Substitutions in a nanobody against a DUF7742 protein

The target is a DUF7742 domain-containing protein from Rhodobacterales, possibly a single domain of it: MRPVQLADLEIAARVVAAQPAPARRAMVKLLCDQADMADIYRLGCGLAHPKFGTGTLMSAAMKHPQPVKPATSEPAFLTSLALLCAHLGGITPVDM

The starting nanobody, numbered sequentially like the target: EVQLVESGGGLVQAGGSLRLSCVASGITLSDRYIAWYRQPPGNERDWVATISETVTIYADSVKGRFTVSRDNAKNTLYLQMNSLEPEDTATYYCWDYKLKIWGQGTLVTVSS

Predicted structure:
Amino acid sequence: MRPVQLADLEIAARVVAAQPAPARRAMVKLLCDQADMADIYRLGCGLAHPKFGTGTLMSAAMKHPQPVKPATSEPAFLTSLALLCAHLGGITPVDM
Amino acid sequence: EVQLVESGGGLVQAGGSLRLSCVASGITLSDRYIAWYRQPPGNERDWVATISETVTIYADSVKGRFTVSRDNAKNTLYLQMNSLEPEDTATYYCWDYKLKIWGQGTLVTVSS
Repeated sequence: MRPVQLADLEIAARVVAAQPAPARRAMVKLLCDQADMADIYRLGCGLAHPKFGTGTLMSAAMKHPQPVKPATSEPAFLTSLALLCAHLGGITPVDM
Repeated sequence: EVQLVESGGGLVQAGGSLRLSCVASGITLSDRYIAWYRQPPGNERDWVATISETVTIYADSVKGRFTVSRDNAKNTLYLQMNSLEPEDTATYYCWDYKLKIWGQGTLVTVSS
């Protein structure tokens, strides 16, 4: 994926937090995979991917249903942000 | 040390087929984004195809003629090239997206 900015993390963490707790790790992986595929697609043909965006984490996250309001629980958002950071840092979240 | 080694290049007649191999060492291919690129003589490298865990995407110029597959037991990526044209003449490279590393390349020459 393209370099991750703080705004990317905020938008992606809200999408992840909207998932049931057991599904959040899978959603983190899905968003990151979609951003990576869109980045490779853009590097290959110079175009945004119609389903996965422009190669940023934010653009991939914005292809998913946005919460009607921001994440309603700070713990759910913080947990989701921690899962994203662990995945991007290559850390296994087994001890988190 | 991570290495990617391409093989299977050669001379082939137009309309023919060829299968290229990319053998990886030092990484496991099963969960990586690996791309095929090609460099025609005297030109820049062009993207051909990318394989991920879940999907494969192709350049429009090769769609329907080229197929990427993976053999995880052999840690090997394949490029099956069918209906070859003289415009497909190039050195073919595999490339790892995460590490930004290239193989040495394998030359494919398509004669009319």

All structures here are modelled, so read every effect on binding as a prediction, not a measurement.

1. Problem: The starting binder has no reliable pose, so its Y33, in CDR1, has no known partners. Does Y33R hurt predicted binding? Solution: No, it helps greatly, and this mutant becomes the incumbent, the design to beat. R33 forms salt bridges with the target's helical D33 and D36 and rests against D36 and M37. A positive charge between two carboxylates probably anchors the pose.

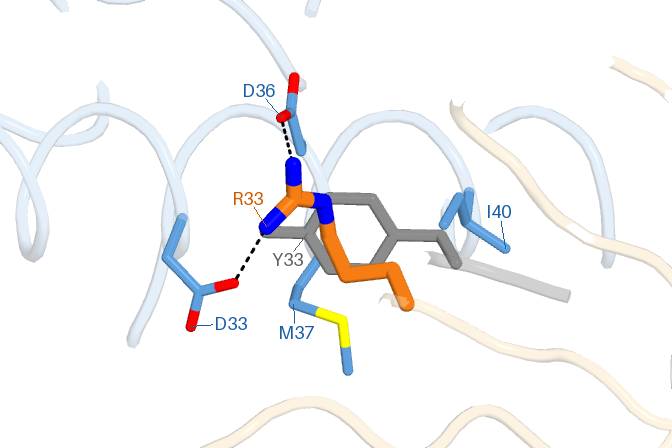
Y33R beside target D33, D36, M37 and I40, with the old side chain gray, the new one orange and target residues blue. Only one of the repeated predictions is pictured each time, with dashes for its possible hydrogen bonds; only those that persist from model to model count as bonds in the text.

2. Problem: The binder's E53, in CDR2, forms a salt bridge with target K29. What happens to binding with E53R? Solution: Predicted binding deteriorates sharply, so E53 stays. The pose shifts, R53 only grazes target H87, and binder R33 loses its packing on target D36 and M37. The likely cause is that an attraction to lysine has become a repulsion.

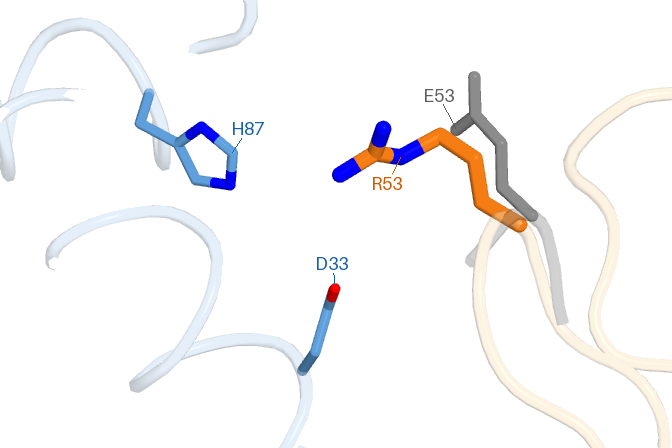
E53R with target D33 and H87, the old binder superposed on the new pose.

3. Problem: In CDR2, binder I57 lies against target M37, Y41 and H49, while binder Y58 just brushes Y41. True or false: I57D/Y58F strengthens binding. Solution: False; modelled binding gets much weaker, and both are dropped. D57 hydrogen-bonds to H49 but leaves M37 and Y41, and F58 finds no lasting partner. A charge probably suits this greasy patch poorly, though the two effects cannot be separated.

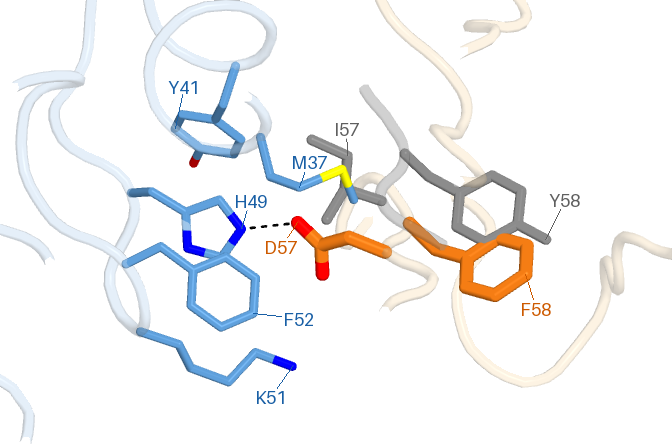
I57D/Y58F with target M37, Y41, H49, K51 and F52.

4. Problem: Binder I57 still touches target M37, Y41 and H49. Could you advise me whether I57L weakens or strengthens the grip? Solution: Neither; the predicted grip is essentially unchanged, and the incumbent stands. Leucine keeps those partners and adds target F52. Being equally large and nonpolar, it seems an adequate stand-in here.

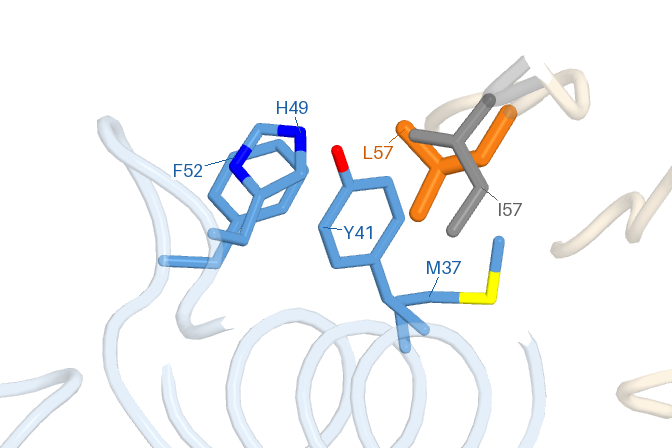
I57L with target M37, Y41, H49 and F52.

5. Problem: The binder's Y97, in CDR3, hydrogen-bonds to target D39 and the backbone of M1, and lies against D36 and I40. Does Y97G hurt binding? Solution: Yes, it hurts predicted binding, so Y97 is retained. Glycine has no stable contact with the target. Binder W47 and I57 pick up new contacts, but these apparently cannot replace a ring that packs and a hydroxyl that bonds.

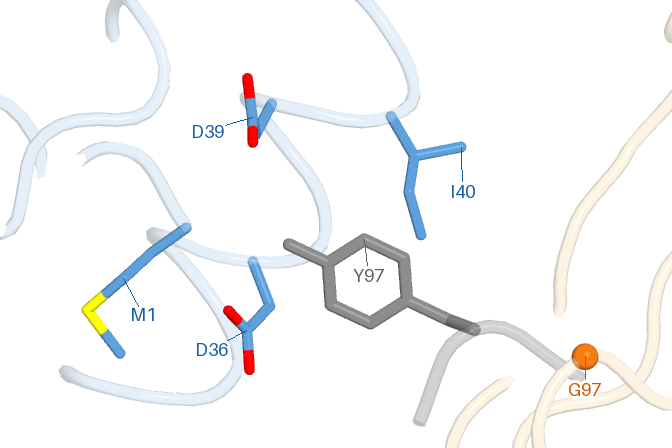
Y97G with target M1, D36, D39 and I40.

6. Problem: Return to binder I57, set against target M37, Y41 and H49. What happens when the binder carries I57F? Solution: Binding is expected to deteriorate badly, and the mutant is discarded. No dependable pose emerges, so there are no contacts to inspect. Since leucine fits this same background, the rigid ring may simply be too bulky.

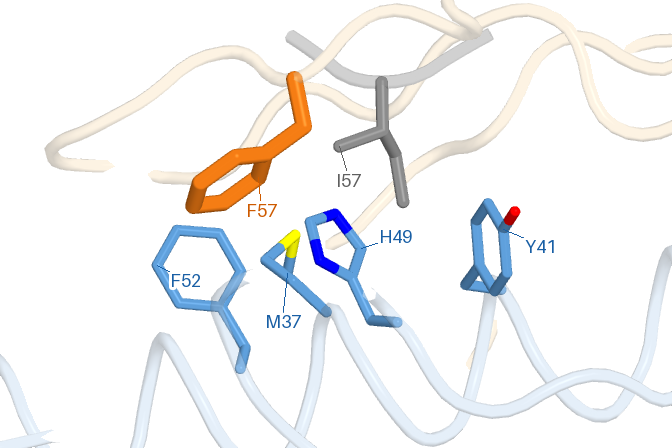
I57F with target M37, Y41, H49 and F52.

7. Problem: Binder S52, in CDR2, hydrogen-bonds to target D33 and touches M37. True or false: S52M strengthens binding. Solution: False; predicted binding gets far weaker, and serine stays. Again the model settles on no trustworthy pose. Methionine lacks the hydroxyl and needs more room, and either could matter so close to the target's helix.

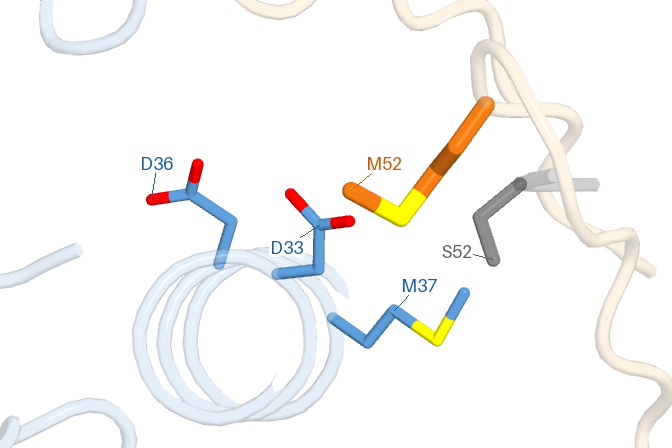
S52M with target D33, D36 and M37.

8. Problem: The binder's V55, in CDR2, contacts target M37 and F52. Would you say V55L weakens or strengthens the grip? Solution: It strengthens the predicted grip, giving a new incumbent. L55 keeps both partners and extends to target D33 and Q34, while binder I57 now meets target F52. The extra carbon probably fills space between the target's helix and loop.

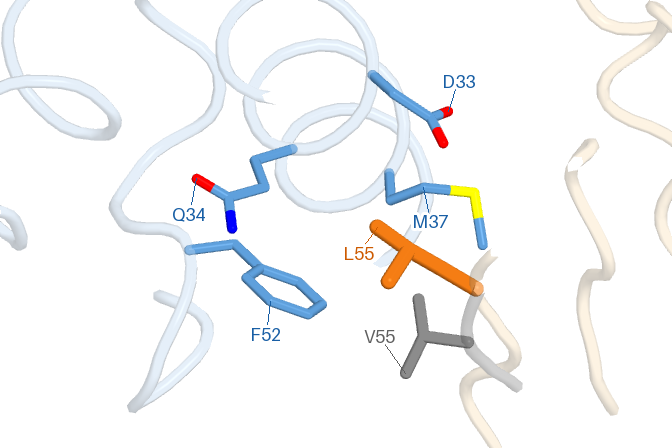
V55L with target D33, Q34, M37 and F52.

9. Problem: Binder L29, in CDR1, has no regular target contact, and binder I57 touches target M37, Y41, H49 and F52. Does L29I/I57L hurt binding? Solution: Yes, severely in the model, and neither is kept. I29 also stays off the target, L57 loses Y41, and binder T54 gains a backbone hydrogen bond to target D33. This mutant alone cannot show which substitution is responsible.

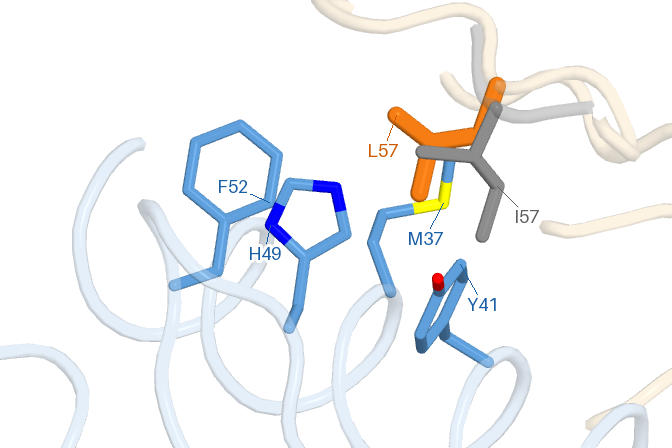
The I57L substitution with target M37, Y41, H49 and F52.

10. Problem: With L55 in the binder, I57 contacts target M37, Y41, H49 and F52. What happens with I57L alone? Solution: Predicted binding falls steeply, so the incumbent holds. L57 has all the same partners, so the contacts do not explain the loss. Still, L29I is not needed for such a drop. Because I57L is neutral beside V55, two neighbouring leucines may fit together poorly.

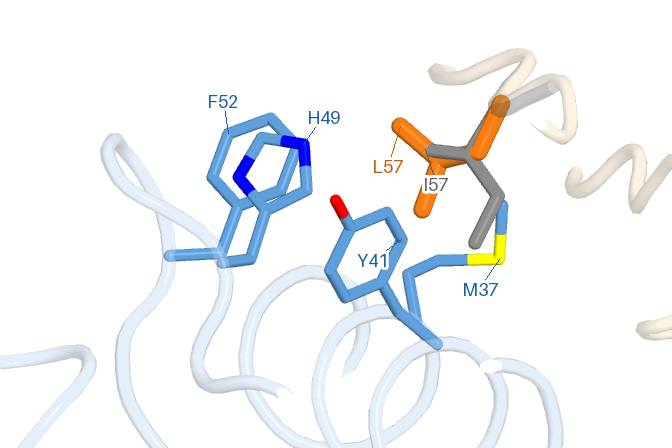
I57L in the L55 binder, with target M37, Y41, H49 and F52.

11. Problem: Binder L55 touches target D33, Q34, M37 and F52, sharing the last two with binder I57. True or false: L55I/I57L strengthens binding. Solution: False; computed binding is essentially unchanged, and the pair is not adopted. I55 keeps the partners of L55, while L57 lets go of F52. The penalty for L57 disappears beside isoleucine, suggesting that the shapes at these two positions are coupled.

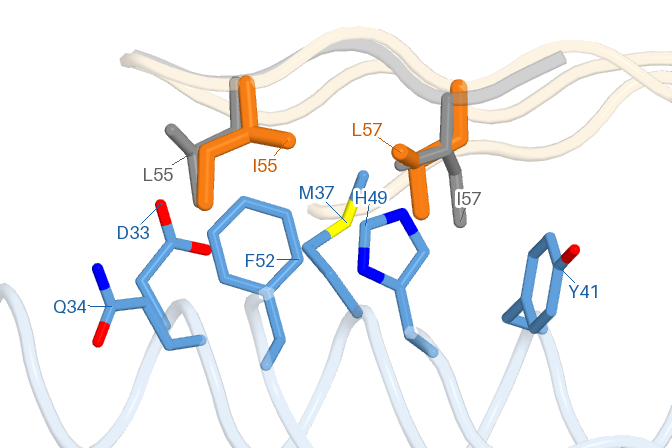
L55I/I57L with target D33, Q34, M37, Y41, H49 and F52.

12. Problem: In CDR2, binder T50 sits against target M37 and I40, and binder L55 against D33, Q34, M37 and F52. Can you tell me whether T50V/L55I weakens or strengthens the grip? Solution: It strengthens the modelled grip, and both enter the incumbent. V50 keeps the partners of threonine, while I55 gives up only D33. Exchanging a hydroxyl for a methyl plausibly suits the nonpolar M37 and I40, but neither substitution is tested alone.

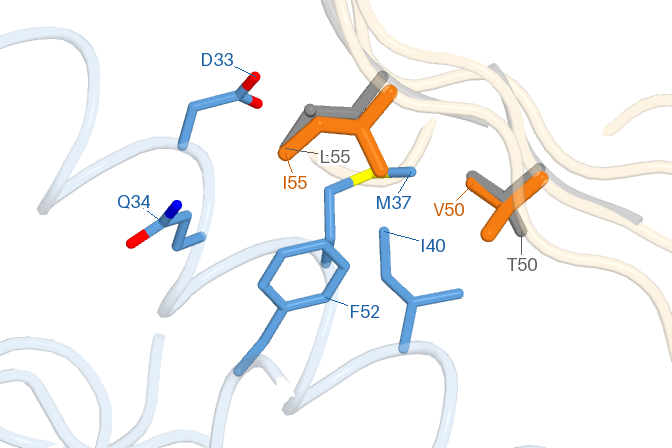
T50V/L55I with target D33, Q34, M37, I40 and F52.

13. Problem: Binder R33 bridges target D33 and D36 and packs against D36, M37 and I40, while binder W95, in CDR3, also touches I40. Does R33W/W95Y hurt binding? Solution: Yes, predicted binding suffers heavily, and both are rejected. The binder no longer has a credible pose. Losing the salt bridges is a plausible cause, recalling the start with its aromatic Y33, although W95Y may contribute.

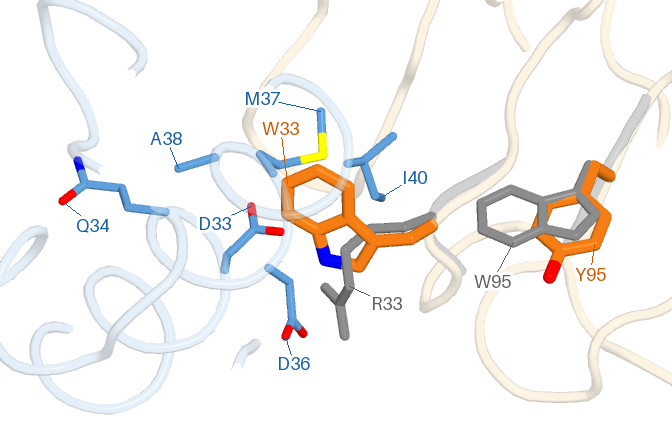
R33W/W95Y superposed on the earlier design's pose, with target D33, Q34, D36, M37, A38 and I40.

14. Problem: The binder now has V50 and I55, and its I57 meets target M37, Y41, H49 and F52. What happens with I57L this time? Solution: Binding probably stays level, the model says, so I57 remains. L57 loses F52 and keeps the rest. This fits the idea that leucine at 57 is tolerated beside a beta-branched valine or isoleucine at 55, but not beside leucine.

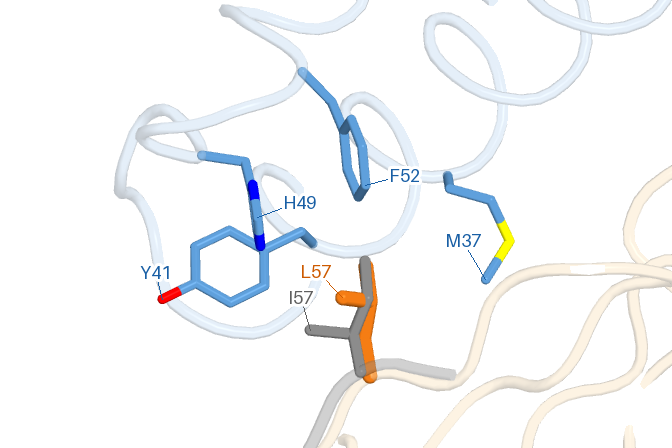
I57L in the V50/I55 binder, with target M37, Y41, H49 and F52.

15. Problem: Binder S52 hydrogen-bonds to target D33 and touches M37, and binder I55 contacts target Q34, M37 and F52. True or false: S52L/I55L strengthens binding. Solution: False; expected binding gets much weaker, and the incumbent survives. L52 packs on D33 and M37 without the hydrogen bond, L55 moves to target L30 and D33, and binder R33 loses its packing. Given S52M, bulk at 52 is the likelier culprit, though not isolated here.

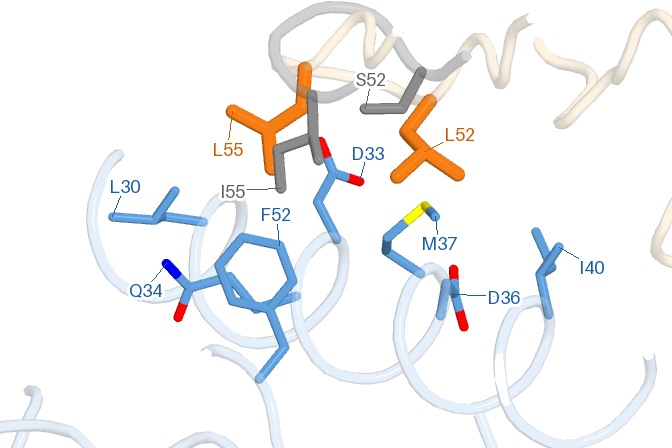
S52L/I55L with target L30, D33, Q34, D36, M37, I40 and F52.

16. Problem: Binder V50 rests on target M37 and I40, and binder E53 pairs with target K29. Could you advise me whether V50I/E53R weakens or strengthens the grip? Solution: It weakens the predicted grip greatly, so neither carries forward. I50 adds target Y41, but R53 has no persistent partner. E53R is costly by itself in mutant 2, so charge reversal may suffice as an explanation, leaving the effect of V50I unknown.

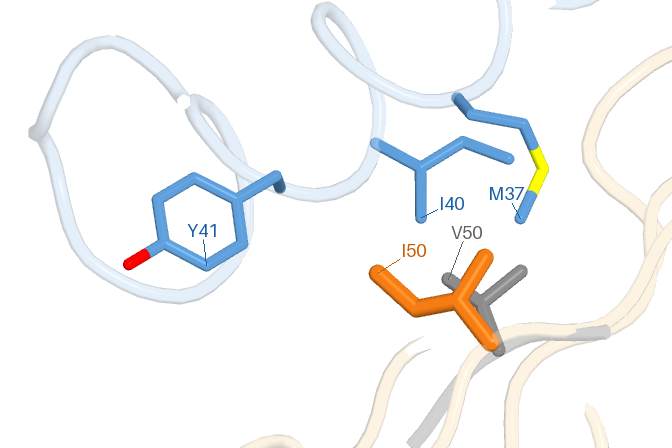
The V50I substitution with target M37, I40 and Y41.

17. Problem: Binder V50 contacts target M37 and I40, and binder I55 contacts target Q34, M37 and F52. Does V50N/I55F hurt binding? Solution: Yes, modelled binding drops sharply, and the incumbent is unchanged. N50 adds a hydrogen bond to the backbone of M37 and F55 reaches target D33, but binder S52 loses its hydrogen bond to D33. A partly buried amide, an oversized ring or both could be responsible.

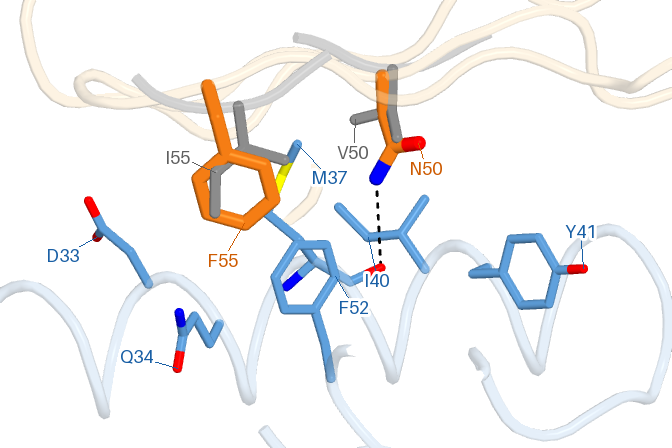
V50N/I55F with target D33, Q34, M37, I40, Y41 and F52.

The best design is mutant 12, which carries Y33R/T50V/V55I and is predicted to bind far better than the start, with a confidently modelled interface: EVQLVESGGGLVQAGGSLRLSCVASGITLSDRRIAWYRQPPGNERDWVAVISETITIYADSVKGRFTVSRDNAKNTLYLQMNSLEPEDTATYYCWDYKLKIWGQGTLVTVSS

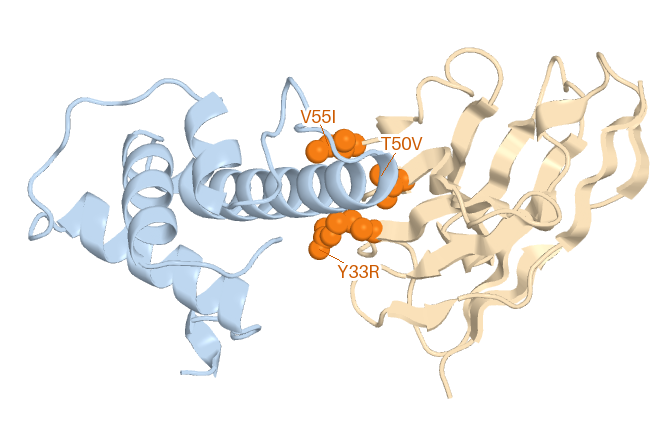
The whole final complex, target pale blue and binder pale orange, with side chains that differ from the start as orange spheres.

What does this target want? The predictions favor a binder that matches the charges along the target's helix and covers the nonpolar surface around its M37 and I40. On the polar side, that means arginine at binder position 33 for target D33 and D36, glutamate at 53 for target K29, and small hydroxyl-bearing residues at 52 and 54 for target D33. Binder Y97 supplies both packing and hydrogen bonds, to target D39 and M1.

On the nonpolar side, the predictions favor medium aliphatic side chains, with binder V50, I55 and I57 surrounding target M37 and the two isoleucines reaching the target's loop at F52. The binder's framework W47 lies on target Y41 and G44, and its W95 on target I40, though neither is tested alone.

In the binder, the models argue against a positive charge at 53, bulk at 52, phenylalanine at 57, glycine at 97 and leucine at both 55 and 57. Tryptophan at 33, asparagine at 50, phenylalanine at 55 and aspartate at 57 are also suspect, but each appears only alongside another substitution.